# Tuning a nanobody against an archaeal ferredoxin

The target is an archaeal 4Fe-4S ferredoxin, a type of small electron-carrying protein. The site combines short helices with neighbouring loops. Every structure and binding outcome here is a computer prediction, with no assay behind it.

Target sequence: MYPIINKDYCKGCNLCVEVCPRRVFEKGMEITHRGYYAAVVKYKEQCTNFKIPNGGKPLCEICWLTCPEHAIEFKED

Starting nanobody: QVQLQESGGGLVQAGGSLRLSCAASGYTYSISPMGWYRQAPGKEREFVAAISRSGYTGYADSVKGRFTISRDNAKNTVYLQMNSLKPEDTAVYYCAALSREYYPRRYWGQGTQVTVSS

The two are predicted to dock like this:
Amino acid sequence: MYPIINKDYCKGCNLCVEVCPRRVFEKGMEITHRGYYAAVVKYKEQCTNFKIPNGGKPLCEICWLTCPEHAIEFKED
Amino acid sequence: QVQLQESGGGLVQAGGSLRLSCAASGYTYSISPMGWYRQAPGKEREFVAAISRSGYTGYADSVKGRFTISRDNAKNTVYLQMNSLKPEDTAVYYCAALSREYYPRRYWGQGTQVTVSS
């Protein structure tokens, strides 16, 4: 289980980059269709939730609470 | 269906400390991350700190080393220990919580004023 960023919502504030305790996110280098440099999930394997099996509950949701645009969801592998 | 109630705000001199509390009530079963935002006059609301149910924490750079977030899962309560307060920490502090259920839903408290005098 790992975070994904919905580029339709992300406005590139980079709070997820700042606050993630495992440095899963980085600043994006490609502009979205909305004109923002959305953050990217670069190191999904570093997420504390990565080894949680499908159907499990995440142990860390800091990025999820932090995102002001609600652009972050957790995806199962 | 979730209510958040903050307490512990007040007036304090620079260099001082305050401890904020936020208790969640209602359908708290689905609540996992809880945290704090703040809003100073004329500014946008900004992230301060968050804690997961499992105890993982994240902090804004402006408060790292000065503020400590903690929680008591049995009481559905989150705490913000604020040390080495500065006048720029003056704001209304809002508790936030996020539901894990089908539909992610963010809940907000009514806010508590923190004023740091120089």

Numbering is sequential along each chain, rather than following an antibody scheme. The site includes a hydrophobic helical patch (target I62, W64, L65, T66), the loop before it (K57 to E61), and E18, V19, P21 and T48. Swaps are always in the binder, and each trial builds on the reference, meaning the best design so far.

## Trial 1

The swaps are S54→L and T57→W in CDR2, plus S99→I in CDR3. S54 rests against target L59, T57 grazes target P21 and I62, and S99 grazes target W64. Binding is predicted to weaken, and no reliable pose emerges. Added bulk may be responsible, but the swaps cannot be separated.

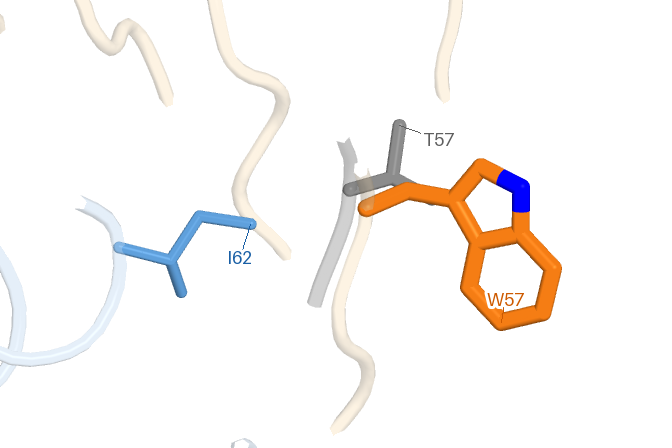
T57→W beside target I62, with the old side chain gray, the new one orange and the target blue. Each close-up shows one of several predicted models, with close polar atoms joined by dashes; the text follows the consensus of the predictions, so the two can differ.

## Trial 2

Next come S52→K and G58→R in CDR2, and A97→S in CDR3. S52 hydrogen-bonds to the backbone of target L59, G58 brushes target V19 and I62, and A97 brushes target L65. There is reason to expect much weaker binding. The placement becomes uncertain, perhaps because long, charged side chains cannot fit where small ones sat.

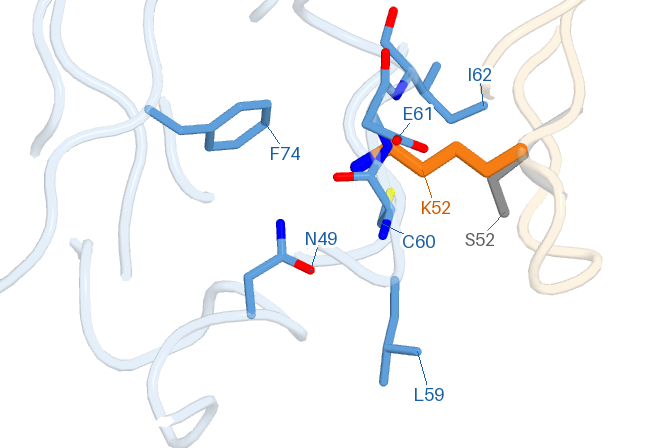
S52→K overlaid on the reference pose, near target L59, C60, E61 and I62.

## Trial 3

Y56→E replaces a CDR2 ring lying against target T48, L59 and C60. The prediction is a probable wash, so the reference stays. Glutamate touches target P21 and hydrogen-bonds to target T48. Binder S52 gains packing but loses its bond to the target L59 backbone, and binder Y37 loses one to the target T66 backbone, so gains and losses may cancel.

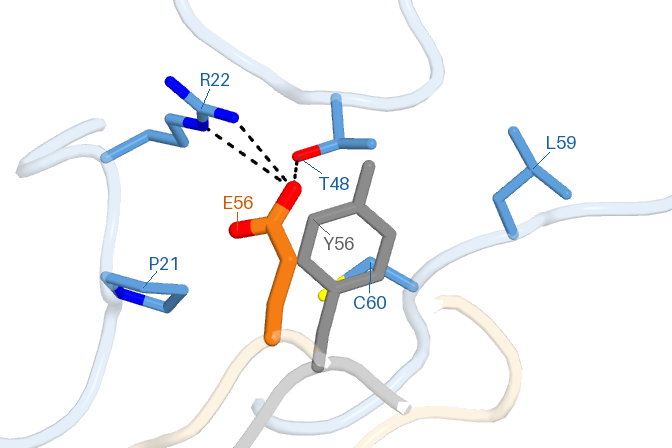
Y56→E among target P21, R22, T48, L59 and C60.

## Trial 4

Y56→T changes the same tyrosine, still packed on target T48, L59 and C60. The predicted call is weakened binding, without a dependable pose. Threonine may be too short to supply either the ring's packing or glutamate's hydrogen bond.

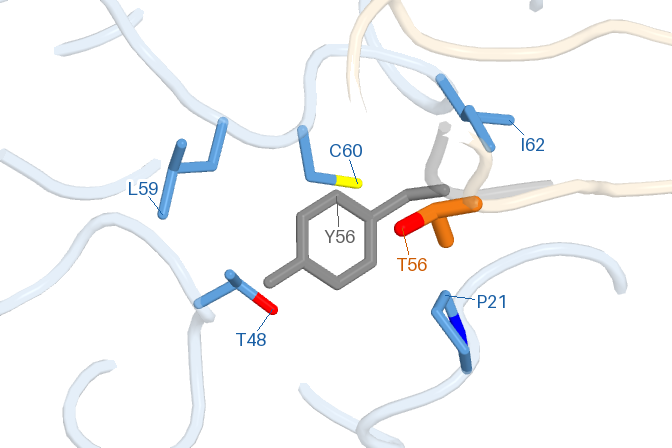
Y56→T near target P21, T48, L59 and C60.

## Trial 5

This trial combines S32→D and P33→A in CDR1 with R53→S in CDR2. S32 hydrogen-bonds to target E61, P33 sits against target E61 and L65, and R53 has no steady partner. We can expect stronger binding, and this becomes the reference.

D32 forms a salt bridge with target K57, though it lies near the like-charged target E61. A33 keeps the packing and hydrogen-bonds to that glutamate through its backbone, plausibly using the NH that proline lacks. S53 bonds to it through both backbone and side chain. Together these seem to outweigh the loss of binder R100's salt bridge to target E61.

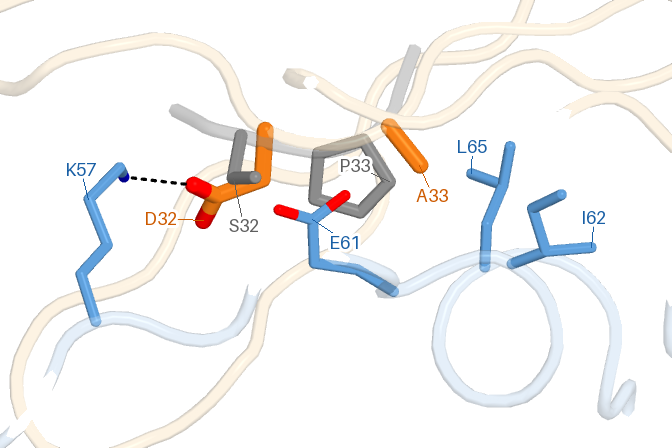
P33→A and S32→D with target K57, E61, I62 and L65.

## Trial 6

Y56→E returns on the new reference, where tyrosine still contacts target T48, L59 and C60. It is predicted to be an improvement and is carried forward. Glutamate again touches target P21 and bonds to target T48. This time binder S52 keeps its hydrogen bond, and binder S54 gains a backbone-to-backbone bond with target L59. The swap's value apparently depends on its neighbours.

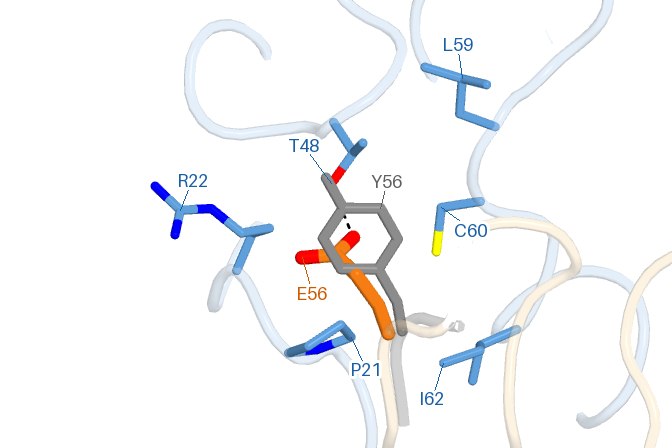
Y56→E with target P21, R22, T48, L59 and I62.

## Trial 7

I51→W, S52→R and E56→Y all fall in CDR2. I51 skims target I62, S52 bonds to the target L59 backbone and nestles against target C60 and I62, and E56 meets target P21 and T48. Modelled binding is greatly weakened, with no trustworthy pose. Crowding at binder position 52 is one candidate cause, and losing the glutamate is another.

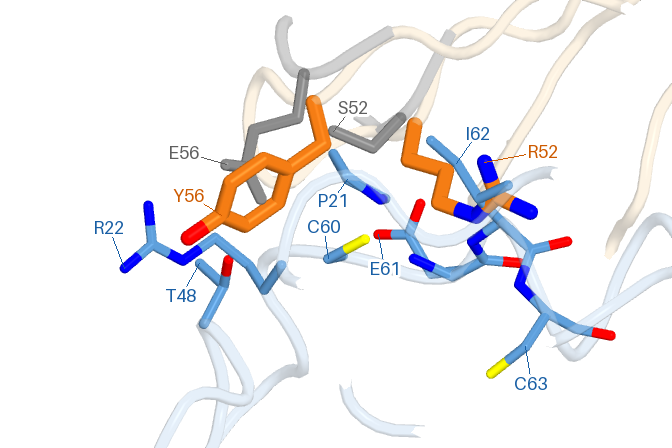
S52→R and E56→Y overlaid on the reference pose, near target P21, T48, C60 and I62.

## Trial 8

Here A33→K and E56→Y join L98→M in CDR3. A33 contacts target E61 and L65, E56 bonds to target T48, and L98 covers target E61, W64 and L65. Expect far weaker binding, with the docking unresolved. Lysine might seem a good partner for target E61, but there may be no room for it.

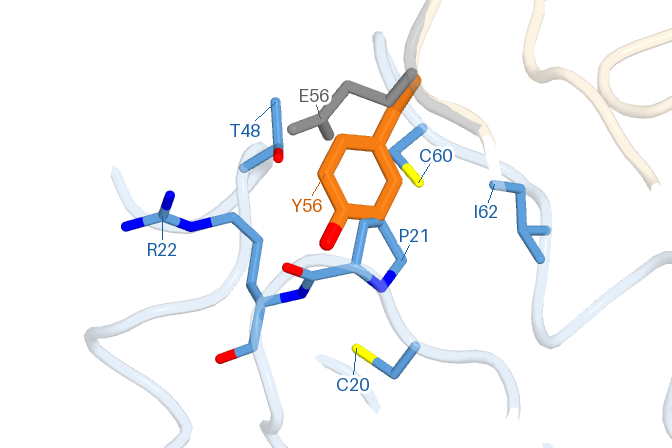
E56→Y overlaid on the reference pose, near target P21, R22, T48 and C60.

## Trial 9

Y29→K changes a CDR1 residue with no lasting target contact, while S52→W changes the serine beside target L59, C60 and I62. The forecast is a large impairment, with no convincing pose. Tryptophan in that close-fitting spot is the likelier culprit, though it is not tested alone.

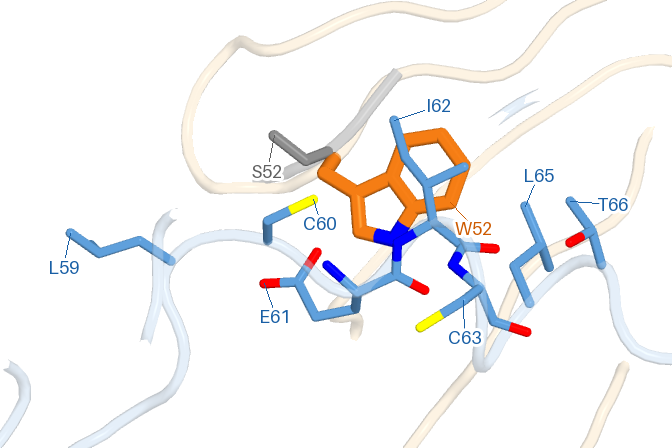
S52→W overlaid on the reference pose, near target L59, C60, I62 and L65.

## Trial 10

The CDR2 swaps are A50→L, S52→I and E56→L. A50 and S52 both touch target I62, while S52 and E56 bond to target L59 and T48 respectively. Predicted binding falls sharply, and the pose is uncertain. Hydrophobic side chains cannot replace those hydrogen bonds, and may also crowd target I62.

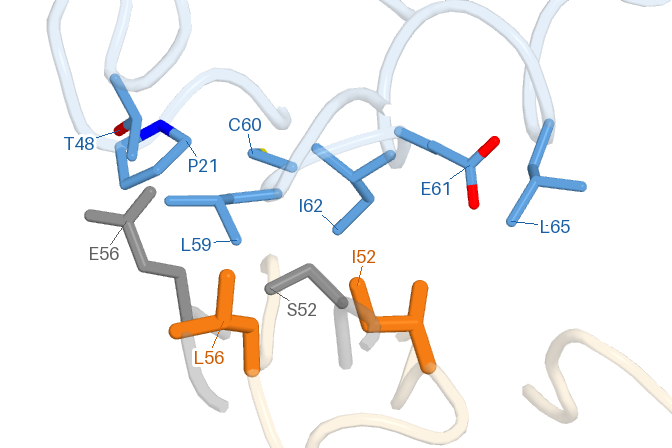
E56→L and S52→I near target T48, L59, C60 and I62.

## Trial 11

This set is A33→Y, S52→A and S53→R. A33 and S53 hydrogen-bond to target E61, and S52 to target L59. There is reason to expect much weaker binding, and no settled pose appears. Removing both hydroxyls while adding bulk could dismantle the bonding around this target loop.

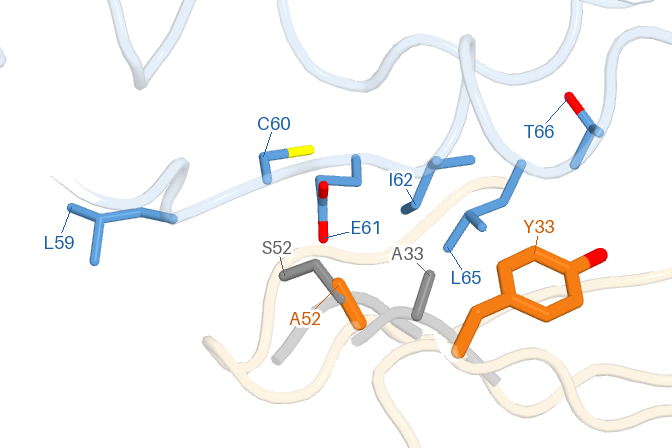
A33→Y and S52→A near target L59, E61, I62 and L65.

## Trial 12

L98→I, R100→V and E101→Y alter CDR3. L98 lies on target E61, W64 and L65. R100 touches target P58 and W64, close to the like-charged target K57, and E101 has no steady contact. This is a probable improvement in modelled binding, and all three swaps are kept.

I98 retains target W64 and L65, V100 packs against target E61 and W64, and Y101 has no firm partner yet. Binder R106 gains a bond to the target W64 backbone. Relief of charge repulsion may help, though no swap is isolated.

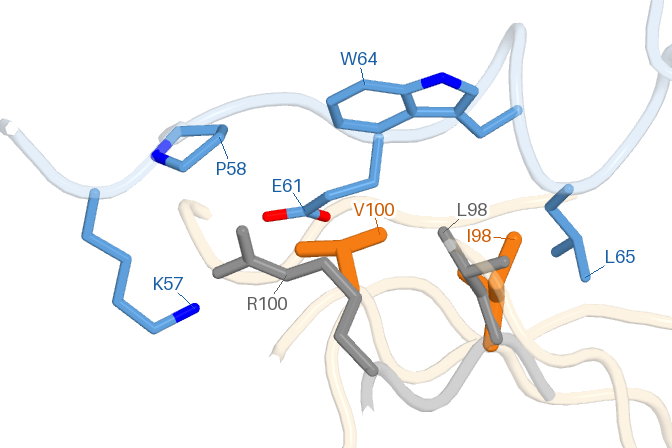
L98→I and R100→V with target K57, P58, E61, W64 and L65.

## Trial 13

A50→W and G58→M change CDR2 residues that respectively rest on target I62 and skim target V19 and I62. The computed call is greatly weakened binding, without a reliable placement. Small residues here probably let the two surfaces approach closely.

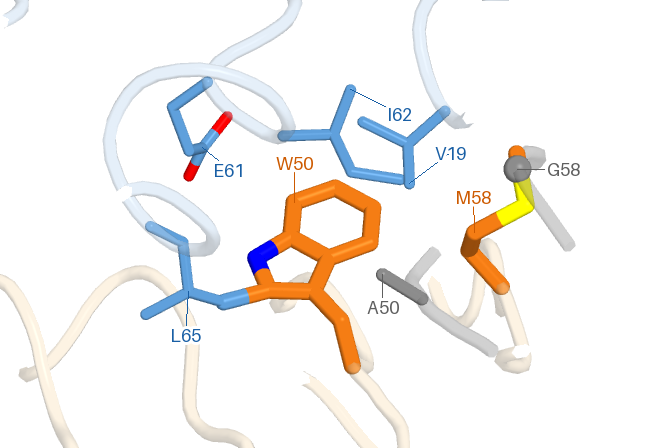
A50→W and G58→M near target V19, E61, I62 and L65.

## Trial 14

The swaps are S54→T, G58→N and I98→F. S54 bonds to the target L59 backbone, G58 brushes target V19 and I62, and I98 sits on target W64 and L65. We can expect far weaker binding, with the pose in doubt. Each swap adds volume, which may exceed the available space.

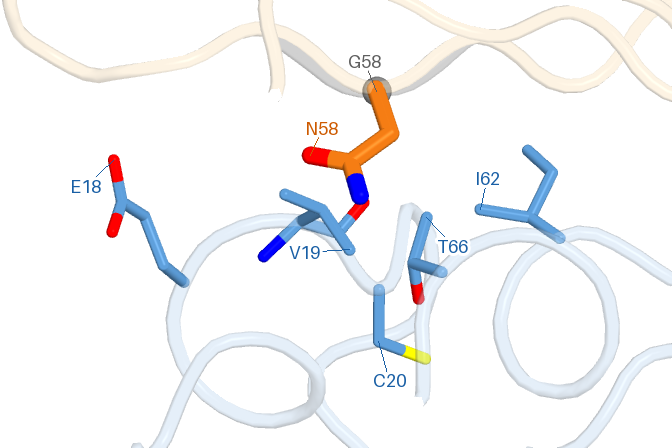
G58→N overlaid on the reference pose, near target E18, V19, I62 and T66.

## Trial 15

Y59→W changes a CDR2 residue grazing target E18 and V19, and Y102→D a CDR3 residue with no steady contact. Improved binding is predicted, making this the reference.

W59 still only grazes the target, and D102 remains unpartnered. Elsewhere, binder F47, I98 and V100 gain contact with target L15, E61 and K57 respectively, while binder P104 and R106 lose contacts with target W64. These shifts do not clearly explain the gain.

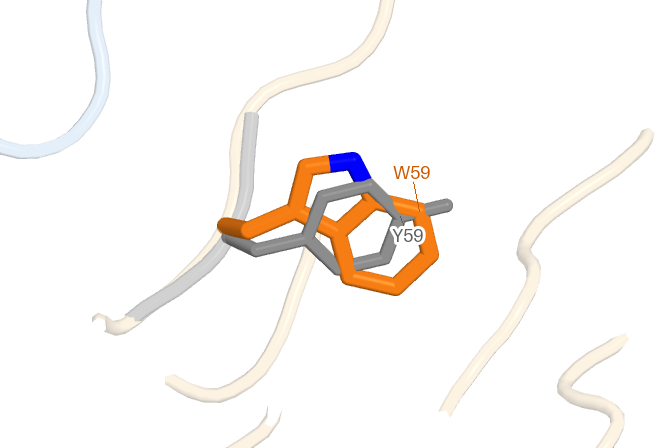
Y59→W, with no target residue close enough to draw.

## Trial 16

D32→Q comes with A96→F and Y103→I in CDR3. D32 pairs with target K57, A96 skims target L65, and Y103 leans on target W64 while bonding to the target I72 backbone. The predicted call is much weaker binding, with no credible pose. Losing a salt bridge, losing a hydroxyl and adding bulk could each contribute.

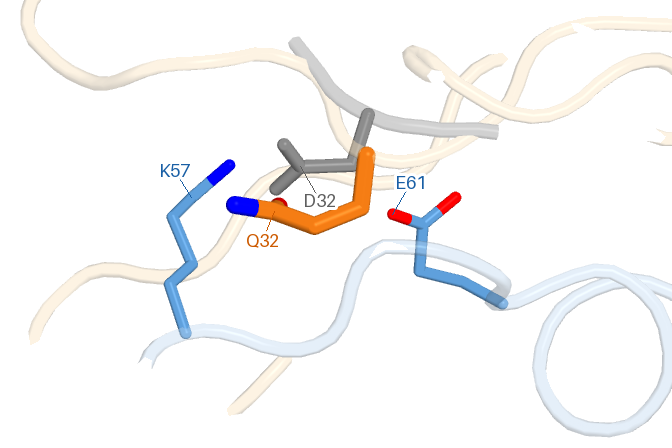
D32→Q overlaid on the reference pose, near target K57 and E61.

## Trial 17

This trial makes S54→I, E56→V and Y101→E. S54 bonds to target L59, E56 bonds to target T48, and Y101 now rests against target K57. Expect far weaker binding, with an uncertain orientation. Both CDR2 swaps remove hydrogen-bonding side chains, and any attraction between E101 and target K57 apparently cannot compensate.

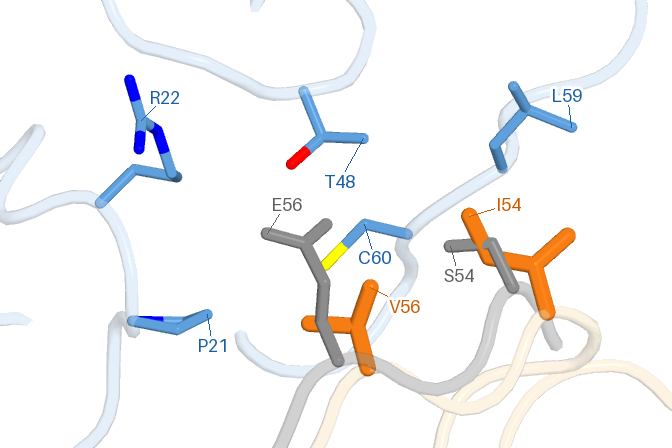
E56→V and S54→I near target P21, T48, L59 and C60.

## Trial 18

E56→I replaces only the glutamate touching target P21 and T48. The prediction is a large impairment, and no dependable pose remains. Alongside threonine and tyrosine, this result suggests that the position needs reach and a polar tip, and suits branching near the backbone poorly.

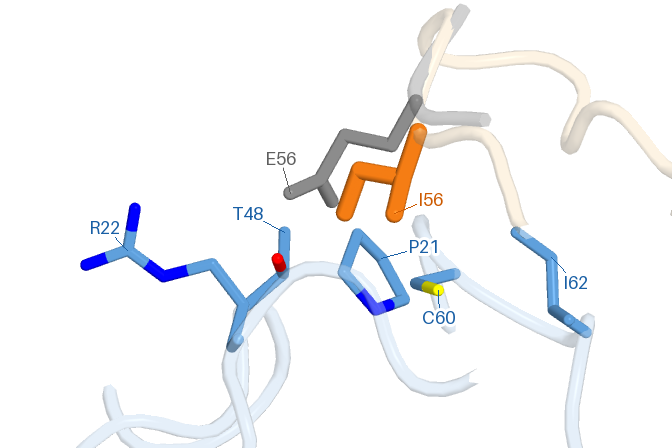
E56→I overlaid on the reference pose, near target P21, R22, T48 and C60.

## The resulting design

The best design comes from trial 15 and carries S32→D, P33→A, R53→S, Y56→E, Y59→W, L98→I, R100→V, E101→Y and Y102→D. It is predicted to bind far better than the start, with a confidently modelled interface.

Final nanobody: QVQLQESGGGLVQAGGSLRLSCAASGYTYSIDAMGWYRQAPGKEREFVAAISSSGETGWADSVKGRFTISRDNAKNTVYLQMNSLKPEDTAVYYCAAISVYDYPRRYWGQGTQVTVSS

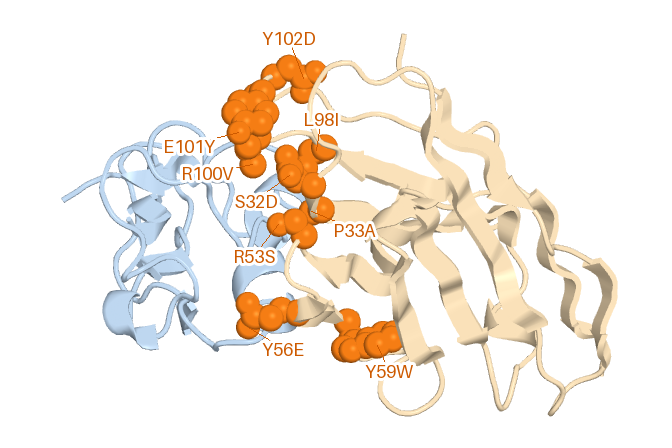
The final complex, with the target pale blue, the binder pale orange and the changed side chains as orange spheres.

## What this target wants

Along the target's K57 to E61 loop, the predictions favor small hydrogen-bonding partners: binder S52, S53 and S54 at the L59 backbone, and binder S53 and the A33 backbone at E61. They also favor binder D32 opposite target K57 and binder E56 reaching target T48.

Over target W64 and L65, they favor moderate hydrophobic bulk, supplied by binder I98 and V100 with help from Y103. Several unchanged binder residues complete the interface: F47 packs on target L15, V19 and T66, while Y37 and R106 bond to the target backbone around L65.

The predictions argue against enlarging binder positions 33, 50, 52, 54 and 58, although that evidence comes from combined swaps. Single swaps give a firmer warning against threonine or isoleucine at binder position 56.